How does a small helical protein grip a surface where oily side chains lie among charged ones? It has to cover the exposed phenylalanines and aliphatic residues while leaving nearby acids and lysines with a partner or with access to water. That is the problem at this site on Baculoviral IAP repeat-containing protein 5-like, from Deuterostomia.

Target sequence: METGTACTEAEKWEFSMNSENNRLSTFKDWPFDDDCQCVPSKMAAAGFYHIPTDQQPDLVRCFVCYKELEGWEPDDDPWAEHKRHQPNCDLLKIMKNHKSLDEITVKEFLDLECKRQQNRTKAQIEERVKEFRQQAARVRGQMELL

Starting minibinder, 72 residues: SAAKKAELMDLQRQLYSVLAYGDGTEEDEEESRYLLRQILSLVAANPELIPYFMEFMVVLPEQYAAKEAANN

Modelled complex:
């Protein structure tokens, strides 16, 4: 038996975001409806899935580049915003040549998955660095009160 | 489930066969894309299968390198 045991529930969930329908299903309590450009169907089509927090109820993430965006307005076009904020995203590169991910080759999918894994690792490292810096700032503030 | 794992293993075997032993025709490429889509649909609906597919993907880049060398 092979040792696929390292895959966490978070890793499985994030991989499942390769499915546009799974991305669409993450949009709960999304504030923009049919009269808006940034509706869940267009968000999902642009590669985004919904990762809300209490402080950031409209936070989304691209399943490929892990870029996180918030502060959405009704007239924002999700694809245009993705391209503007992360022009280097590998999803954007592959979608220049295809109308959907259903059309990509096996090689293209493997290359995309490799990039996704690299971006996931980078995002995890950045989050750990951010947490460390926030802890350091709290300690420094406490020492200044002494 | 065991049934879904068996289904995944069968699809992966078919995909590997097309890539390893196919002639690289447009028909083979279309078949490989179809098999990939079936696999992706299966694992999207059955997340417990994802680690098995991720392990399978490790071998596919080596497959392409071997095939490209043979096509010289």
């Amino acid at each position: 038996m092979e040792t696929g045991t390292a895959c966490t529930e978070a890793e499985k969930w994030e991989f499942s975001m390769n499915s546009e329908n799974n991305r669409l299903s993450t949009f709960k309590d999304w504030p923009f409806d049919d009269d808006c450009q940034c509706v869940p169907s267009k968000m999902a089509a642009a590669g985004f899935y919904h990762i809300p927090t209490d402080q950031q109820p409209d936070l989304v993430r691209c399943f490929v580049c892990y870029k996180e965006l918030e502060g959405w307005e009704p007239d924002d076009d999700p694809w245009a915003e993705h391209k503007r904020h992360q022009p280097n995203c590998d999803l954007l590169k592959i979608m220049k040549n295809h109308k959907s991910l259903d059309e990509i080759t096996v090689k293209e999918f493997l290359d995309l998955e490799c990039k996704r894994q690299q971006n996931r690792t980078k995002a995890q490292i950045e989050e750990r660095v951010k947490e460390f810096r926030q802890q350091a700032a709290r300690v420094r503030g406490q020492m200044e009160l002494l | 489930s065991a049934a879904k794992k068996a289904e995944l293993m069968d699809l992966q075997r078919q995909l590997y066969s097309v890539l390893a032993y196919g002639d690289g025709t447009e028909e083979d490429e279309e078949e490989s894309r179809y098999l990939l889509r079936q696999i992706l649909s299966l694992v999207a609906a059955n997340p417990e299968l994802i680690p098995y597919f991720m392990e399978f993907m490790v071998v596919l880049p080596e497959q392409y390198a071997a095939k490209e060398a043979a096509n010289n």

All structures and outcomes here are computed predictions, and experiments might show something different.

The binder meets the target mainly through its second and third helices. Each mutant is compared with the parent, meaning the best design so far, and every substitution is in the binder.

## Position 33: glutamate

What happens when R33E reverses a charge on helix 2? The mutant ranks far worse. In the parent, R33 lies against target I104 and T105, whereas the mutant cannot be placed reliably on the target. That target loop also carries D102 and E103, so an added acid may be repelled where arginine is welcome.

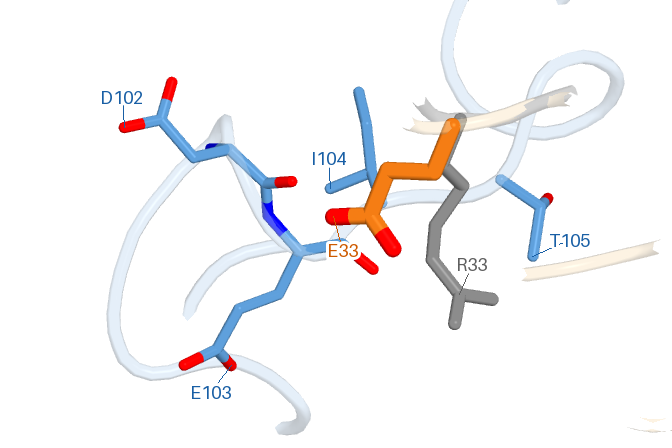
R33E is overlaid on the parent's pose near target D102, E103, I104 and T105, with the old side chain gray, the new one orange and target residues blue. Throughout, dashed lines are the polar contacts of just the one model drawn; a bond that most other predictions lack is treated as absent in the text.

## Position 37: tyrosine

How does R37Y, one turn along helix 2, fare? It also ranks far worse. R37 rests against target D102, and with tyrosine no dependable binding arrangement emerges. A long, positive side chain probably suits this acidic spot in a way that a neutral ring cannot.

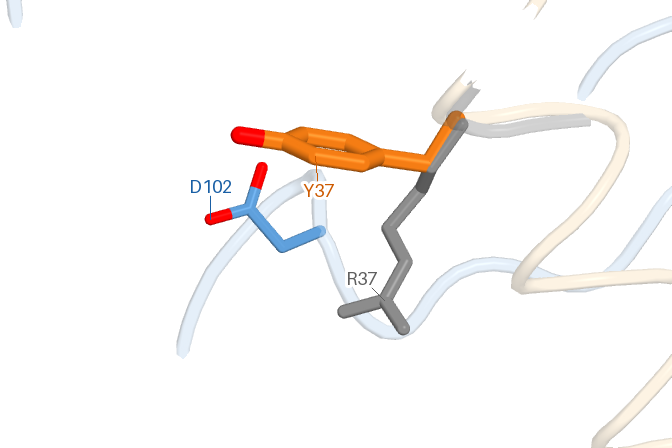
R37Y is shown beside target D102.

## Position 64: tryptophan

What comes of enlarging a ring on helix 3 with Y64W? The result ranks far worse. Y64 covers target V106 and L110, while the mutant's position on the target is uncertain. Tryptophan is chemically suited to such nonpolar partners, so the likelier difficulty is its bulk or the loss of the tyrosine hydroxyl.

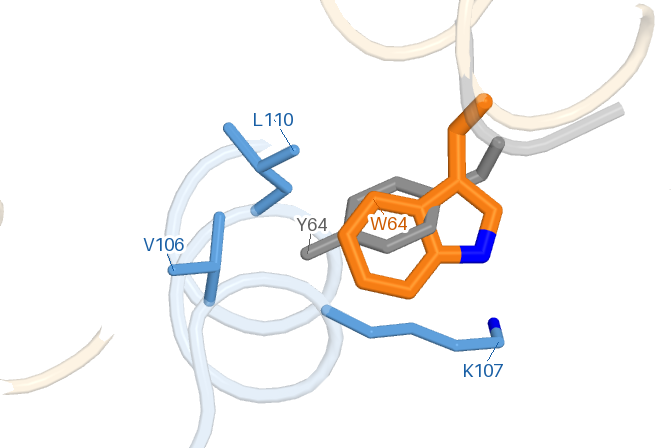
Y64W appears with target V106, K107 and L110.

## Position 47: isoleucine

What does P47I do at the start of helix 3? This mutant ranks better and becomes the parent. Proline only grazes target K12, but isoleucine settles against it. Lysine carries a hydrocarbon stretch beneath its charged tip, and the branched side chain plausibly makes fuller use of that surface.

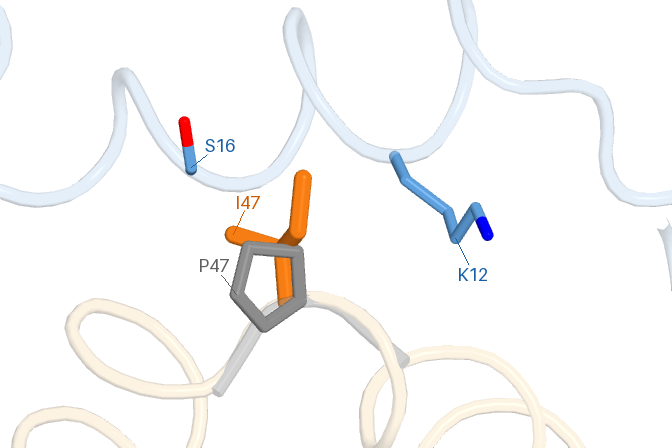
P47I is drawn with target K12 and S16.

## Position 45: glutamate

Does A45E, at the end of helix 2, change the ranking? It ranks about the same and is not kept. Neither side chain has a lasting contact with the target, which suggests that the new charge stays in water. Elsewhere, binder E29 picks up target T105 without evident benefit.

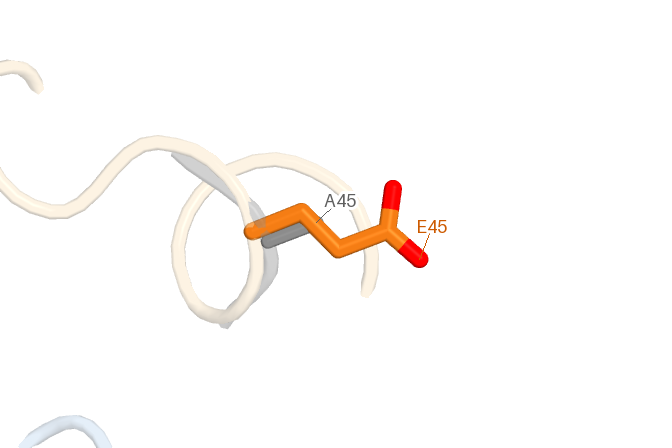
A45E is shown with no target residue close enough to draw.

## Position 47: tryptophan

How does I47W, a much larger residue at the start of helix 3, compare? It ranks worse, so I47 stays. Isoleucine lies against target K12, whereas tryptophan meets target W13 and S16 instead. The new partners apparently do not repay the loss of the lysine contact, a reading that also fits isoleucine's advantage over proline.

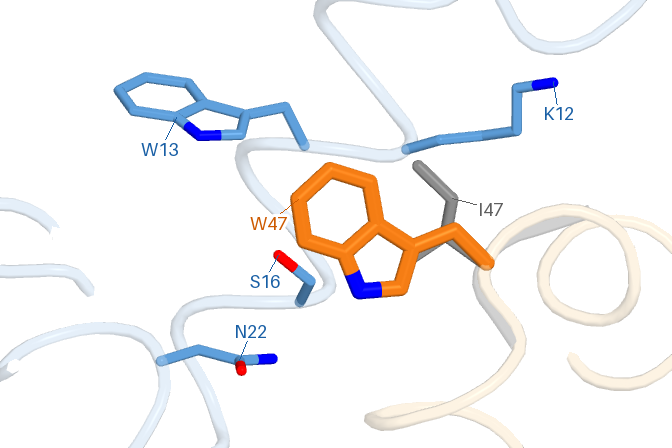
I47W appears among target K12, W13, S16 and N22.

## Position 40: methionine

What follows from L40M on helix 2? The ranking is essentially unchanged, and leucine remains. L40 sits against target F15 and F109, and methionine keeps both while reaching target N18. Meanwhile, binder Y64 loses target K107. Either nonpolar side chain seems able to cover the aromatic rings.

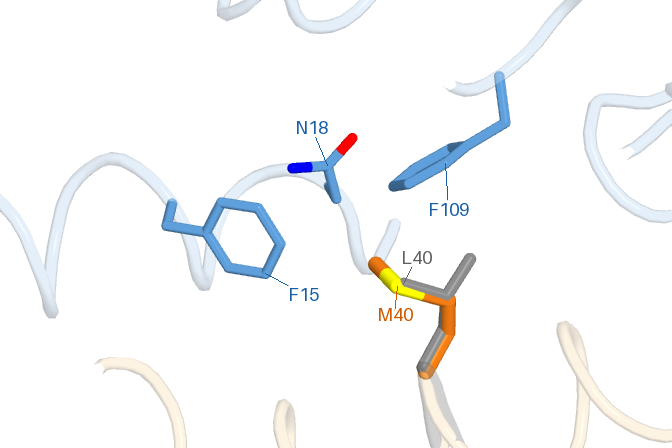
L40M is drawn with target F15, N18 and F109.

## Position 55: valine

What is the effect of removing an acid from helix 3 with E55V? The mutant ranks worse. E55 has no persistent target contact in this parent, and valine merely brushes target G4, so the contacts explain little. Valine's low helix preference, or the exposure of a greasy group to water, could be responsible.

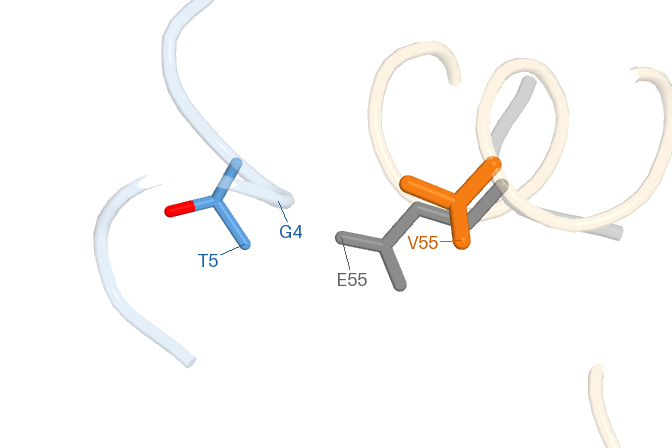
E55V is shown near target G4 and T5.

## Position 37: glycine

How does the design respond when R37G removes a side chain from helix 2? It ranks far worse. The contact with target D102 disappears, and binder Y64 loses target V106, although binder E29 gains target T105. Glycine may loosen the helix, but tyrosine also does badly here, which points to the missing arginine as the shared cause.

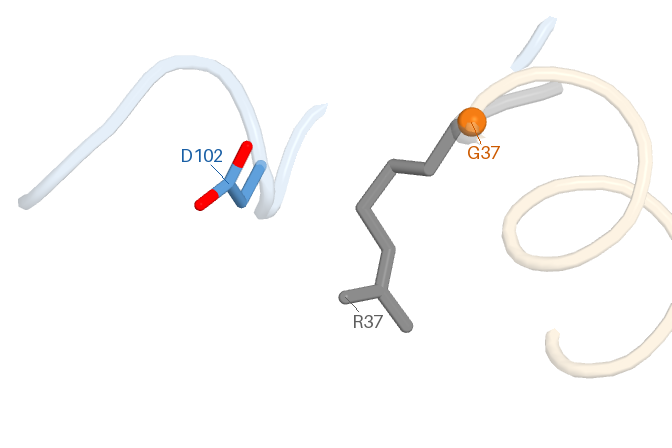
R37G appears next to target D102.

## Position 54: isoleucine

Where does M54I, an exchange of nonpolar residues on helix 3, rank? Far worse than the parent. M54 lies across target C7 and F15, and the mutant has no trustworthy placement on the target. Isoleucine branches right beside the backbone, so it may crowd its neighbors or fall short of the surface that methionine reaches.

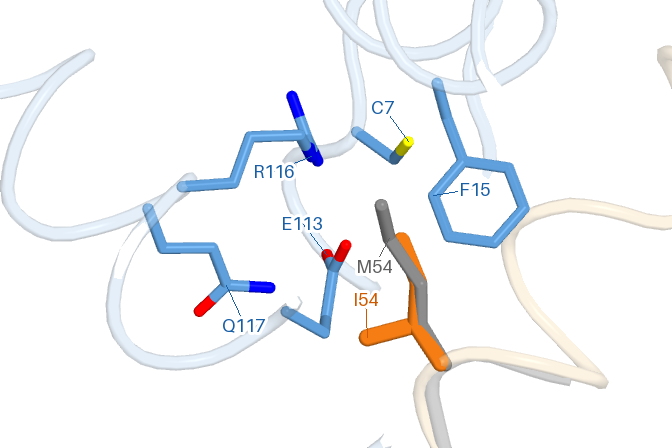
M54I is overlaid on the parent's pose with target C7, F15, E113, R116 and Q117.

## Position 61: arginine

What does P61R do farther along helix 3? It ranks better and is carried forward with I47 in the new parent. Proline makes no sustained target contact, while arginine lightly touches target L110, E113 and C114, and binder L60 gives up target L110. A positive charge near E113 may help. So may removing a proline from within a helix, since proline lacks the backbone NH needed for helical hydrogen bonding. This mutant cannot separate the two explanations.

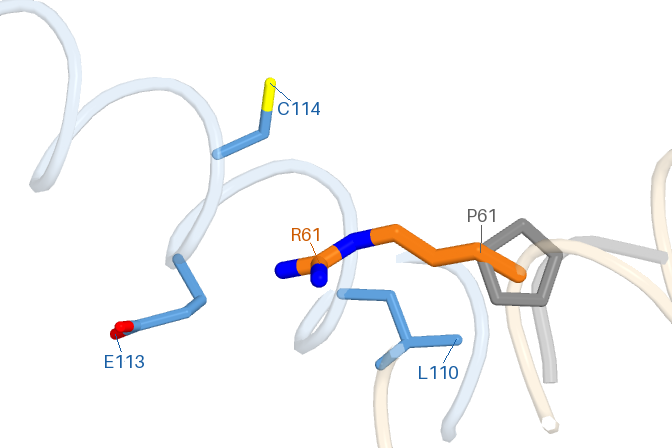
P61R is drawn with target L110, E113 and C114.

## Position 55: asparagine

How does E55N, which puts a neutral amide on helix 3, turn out? It ranks level with the parent, which keeps glutamate. E55 now skims target T3 and G4, whereas asparagine has no regular partner, and binder L60 regains target L110. Taken with the valine result, this suggests that the position can spare its charge but prefers a polar residue.

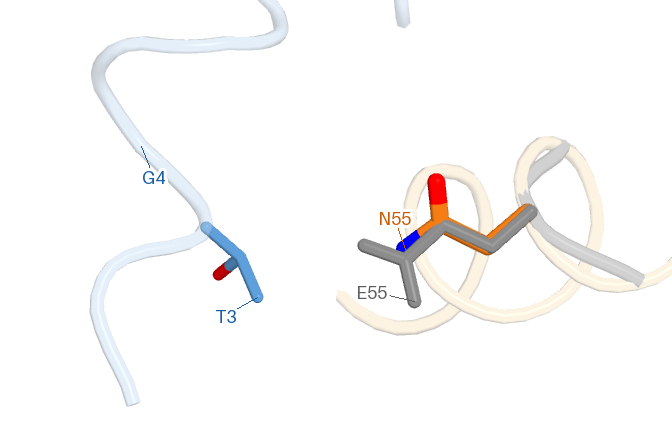
E55N is shown with target T3 and G4.

## Position 54: phenylalanine

What happens when M54F brings a ring to the middle of helix 3? The mutant ranks about the same, and methionine stays. Phenylalanine preserves the contacts with target C7 and F15. Around it, binder L40 gains target F15, binder M57 loses it, and binder I50 loses target S16. Since a ring is tolerated and isoleucine is not, reach and branching seem to matter more than bulk.

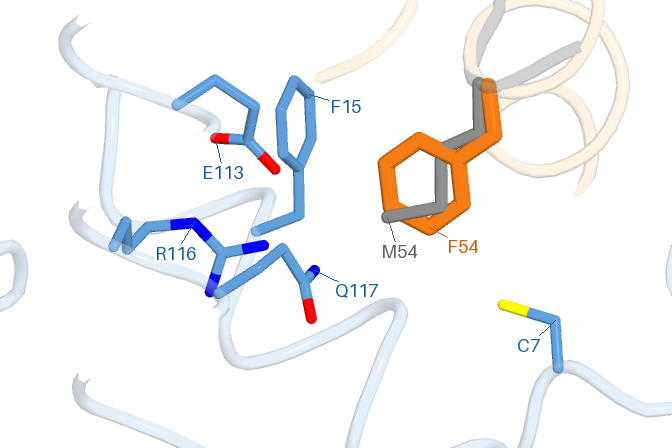
M54F appears with target C7, F15, E113, R116 and Q117.

## Position 15: arginine

What does L15R, which adds a charge to helix 1, bring about? This design ranks far worse. Binder L15 has only a glancing contact with target V106, yet the mutant cannot be positioned with confidence. So light a contact hardly explains the drop. The leucine may support the binder's own core, where a charge would be costly.

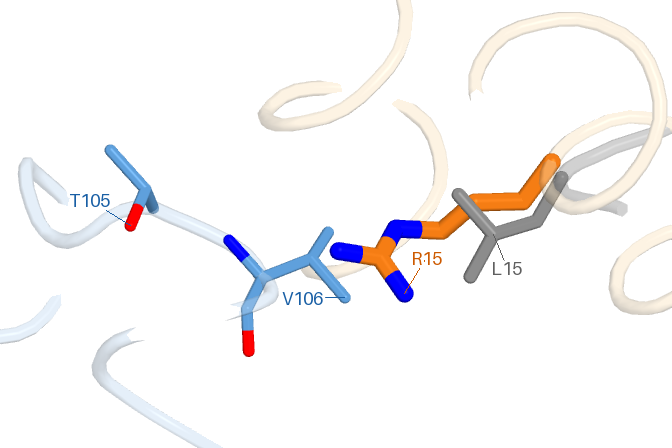
L15R is overlaid on the parent's pose beside target T105 and V106.

## Position 50: phenylalanine

How does I50F, early in helix 3, compare with the parent? It ranks worse. Isoleucine fits against target K12, F15 and S16, while phenylalanine trades S16 for target C7 and E11. Binder M54 and M57 both lose target F15, although binder V43 gains it and binder L60 gains target L110. The larger ring may be wedging the methionines away from their aromatic partner.

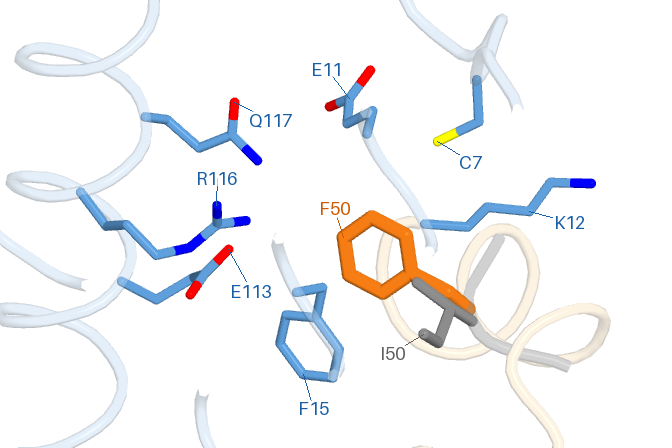
I50F is drawn among target residues including C7, E11, K12 and F15.

## Position 48: histidine

Does E48H, near the start of helix 3, make a difference? Its rank is much the same, and it is not adopted. Glutamate and histidine each make only slight contact with target K12. Any attraction between the acid and that lysine therefore appears to contribute little.

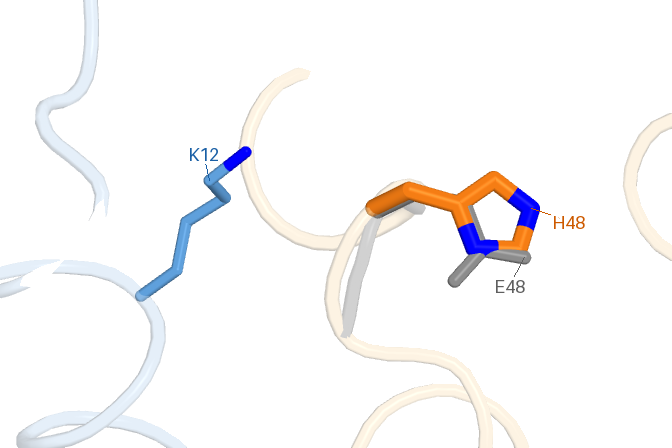
E48H is shown beside target K12.

## Position 51: asparagine

What results from replacing a helix 3 proline through P51N? The mutant ranks on a par with the parent, so proline stays. P51 rests on target C7 and K12. Asparagine retains only C7, and binder I47 also loses K12. A more regular backbone might offset the lost packing, but the contacts alone do not account for the tie.

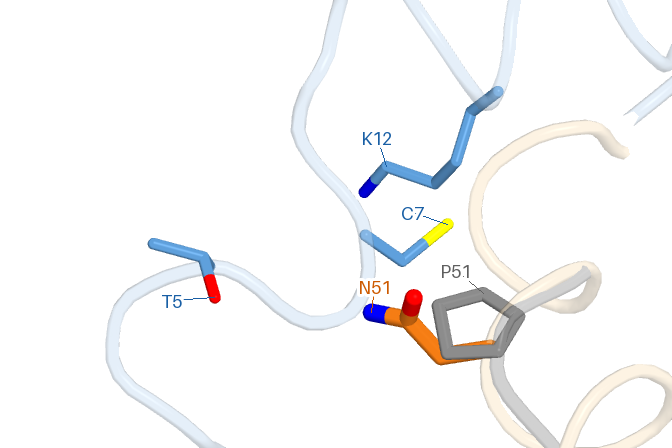
P51N appears with target T5, C7 and K12.

## Position 51: serine

How does the smaller P51S fare at the same spot? It too ranks about the same and is left behind. Proline's close fit with target C7 and K12 gives way to faint contacts with target A6, C7 and K12. Binder I47 again loses K12, and binder E29 gains target T105. The position seems tolerant, and contact with K12 may be only part of the benefit of I47.

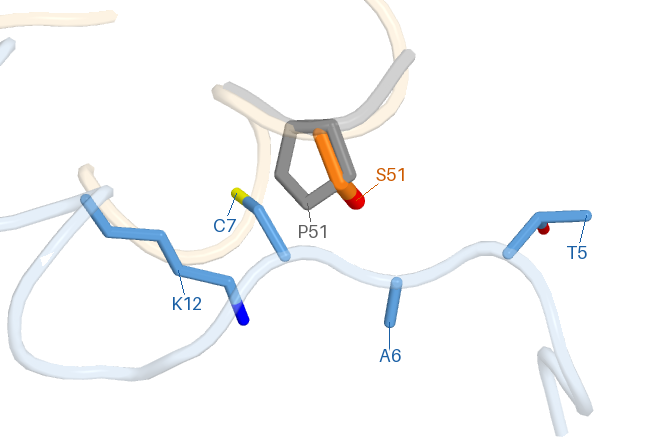
P51S is drawn with target T5, A6, C7 and K12.

The best design overall carries P47I and P61R. It ranks far better than the start, and its interface is predicted with confidence.

Final sequence: SAAKKAELMDLQRQLYSVLAYGDGTEEDEEESRYLLRQILSLVAANIELIPYFMEFMVVLREQYAAKEAANN

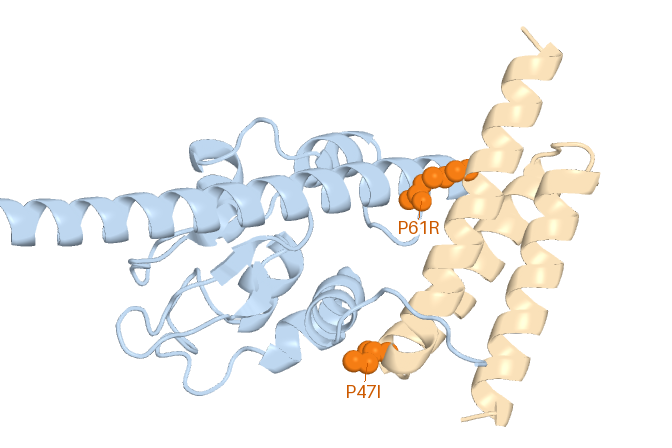
The final complex shows the target in pale blue and the binder in pale orange, with side chains that differ from the start as orange spheres.

For this target, the predictions favor a nonpolar face built from binder L36, L40, I50, F53, M54 and M57, which together cover target F15, V106, F109 and L110. Shape counts within that face: position 40 accepts leucine or methionine, position 54 accepts methionine or phenylalanine, and position 50 prefers isoleucine to phenylalanine. Beside the target's acidic loop, they favor arginine at binder positions 33 and 37, with R37 hydrogen-bonding to the backbone of target D102. The backbone of binder A44 adds a hydrogen bond to target N22.

Around the rim, the favored binder residues are I47 against target K12, R61 near target E113, and Y64 against target K107 and L110. Positions 45, 48 and 51 tolerate the polar substitutions tried, as does 55. For predicted binding, the changes to avoid are giving up R33 or R37, tryptophan at 47 or 64, phenylalanine at 50, isoleucine at 54, valine at 55, and arginine in place of L15.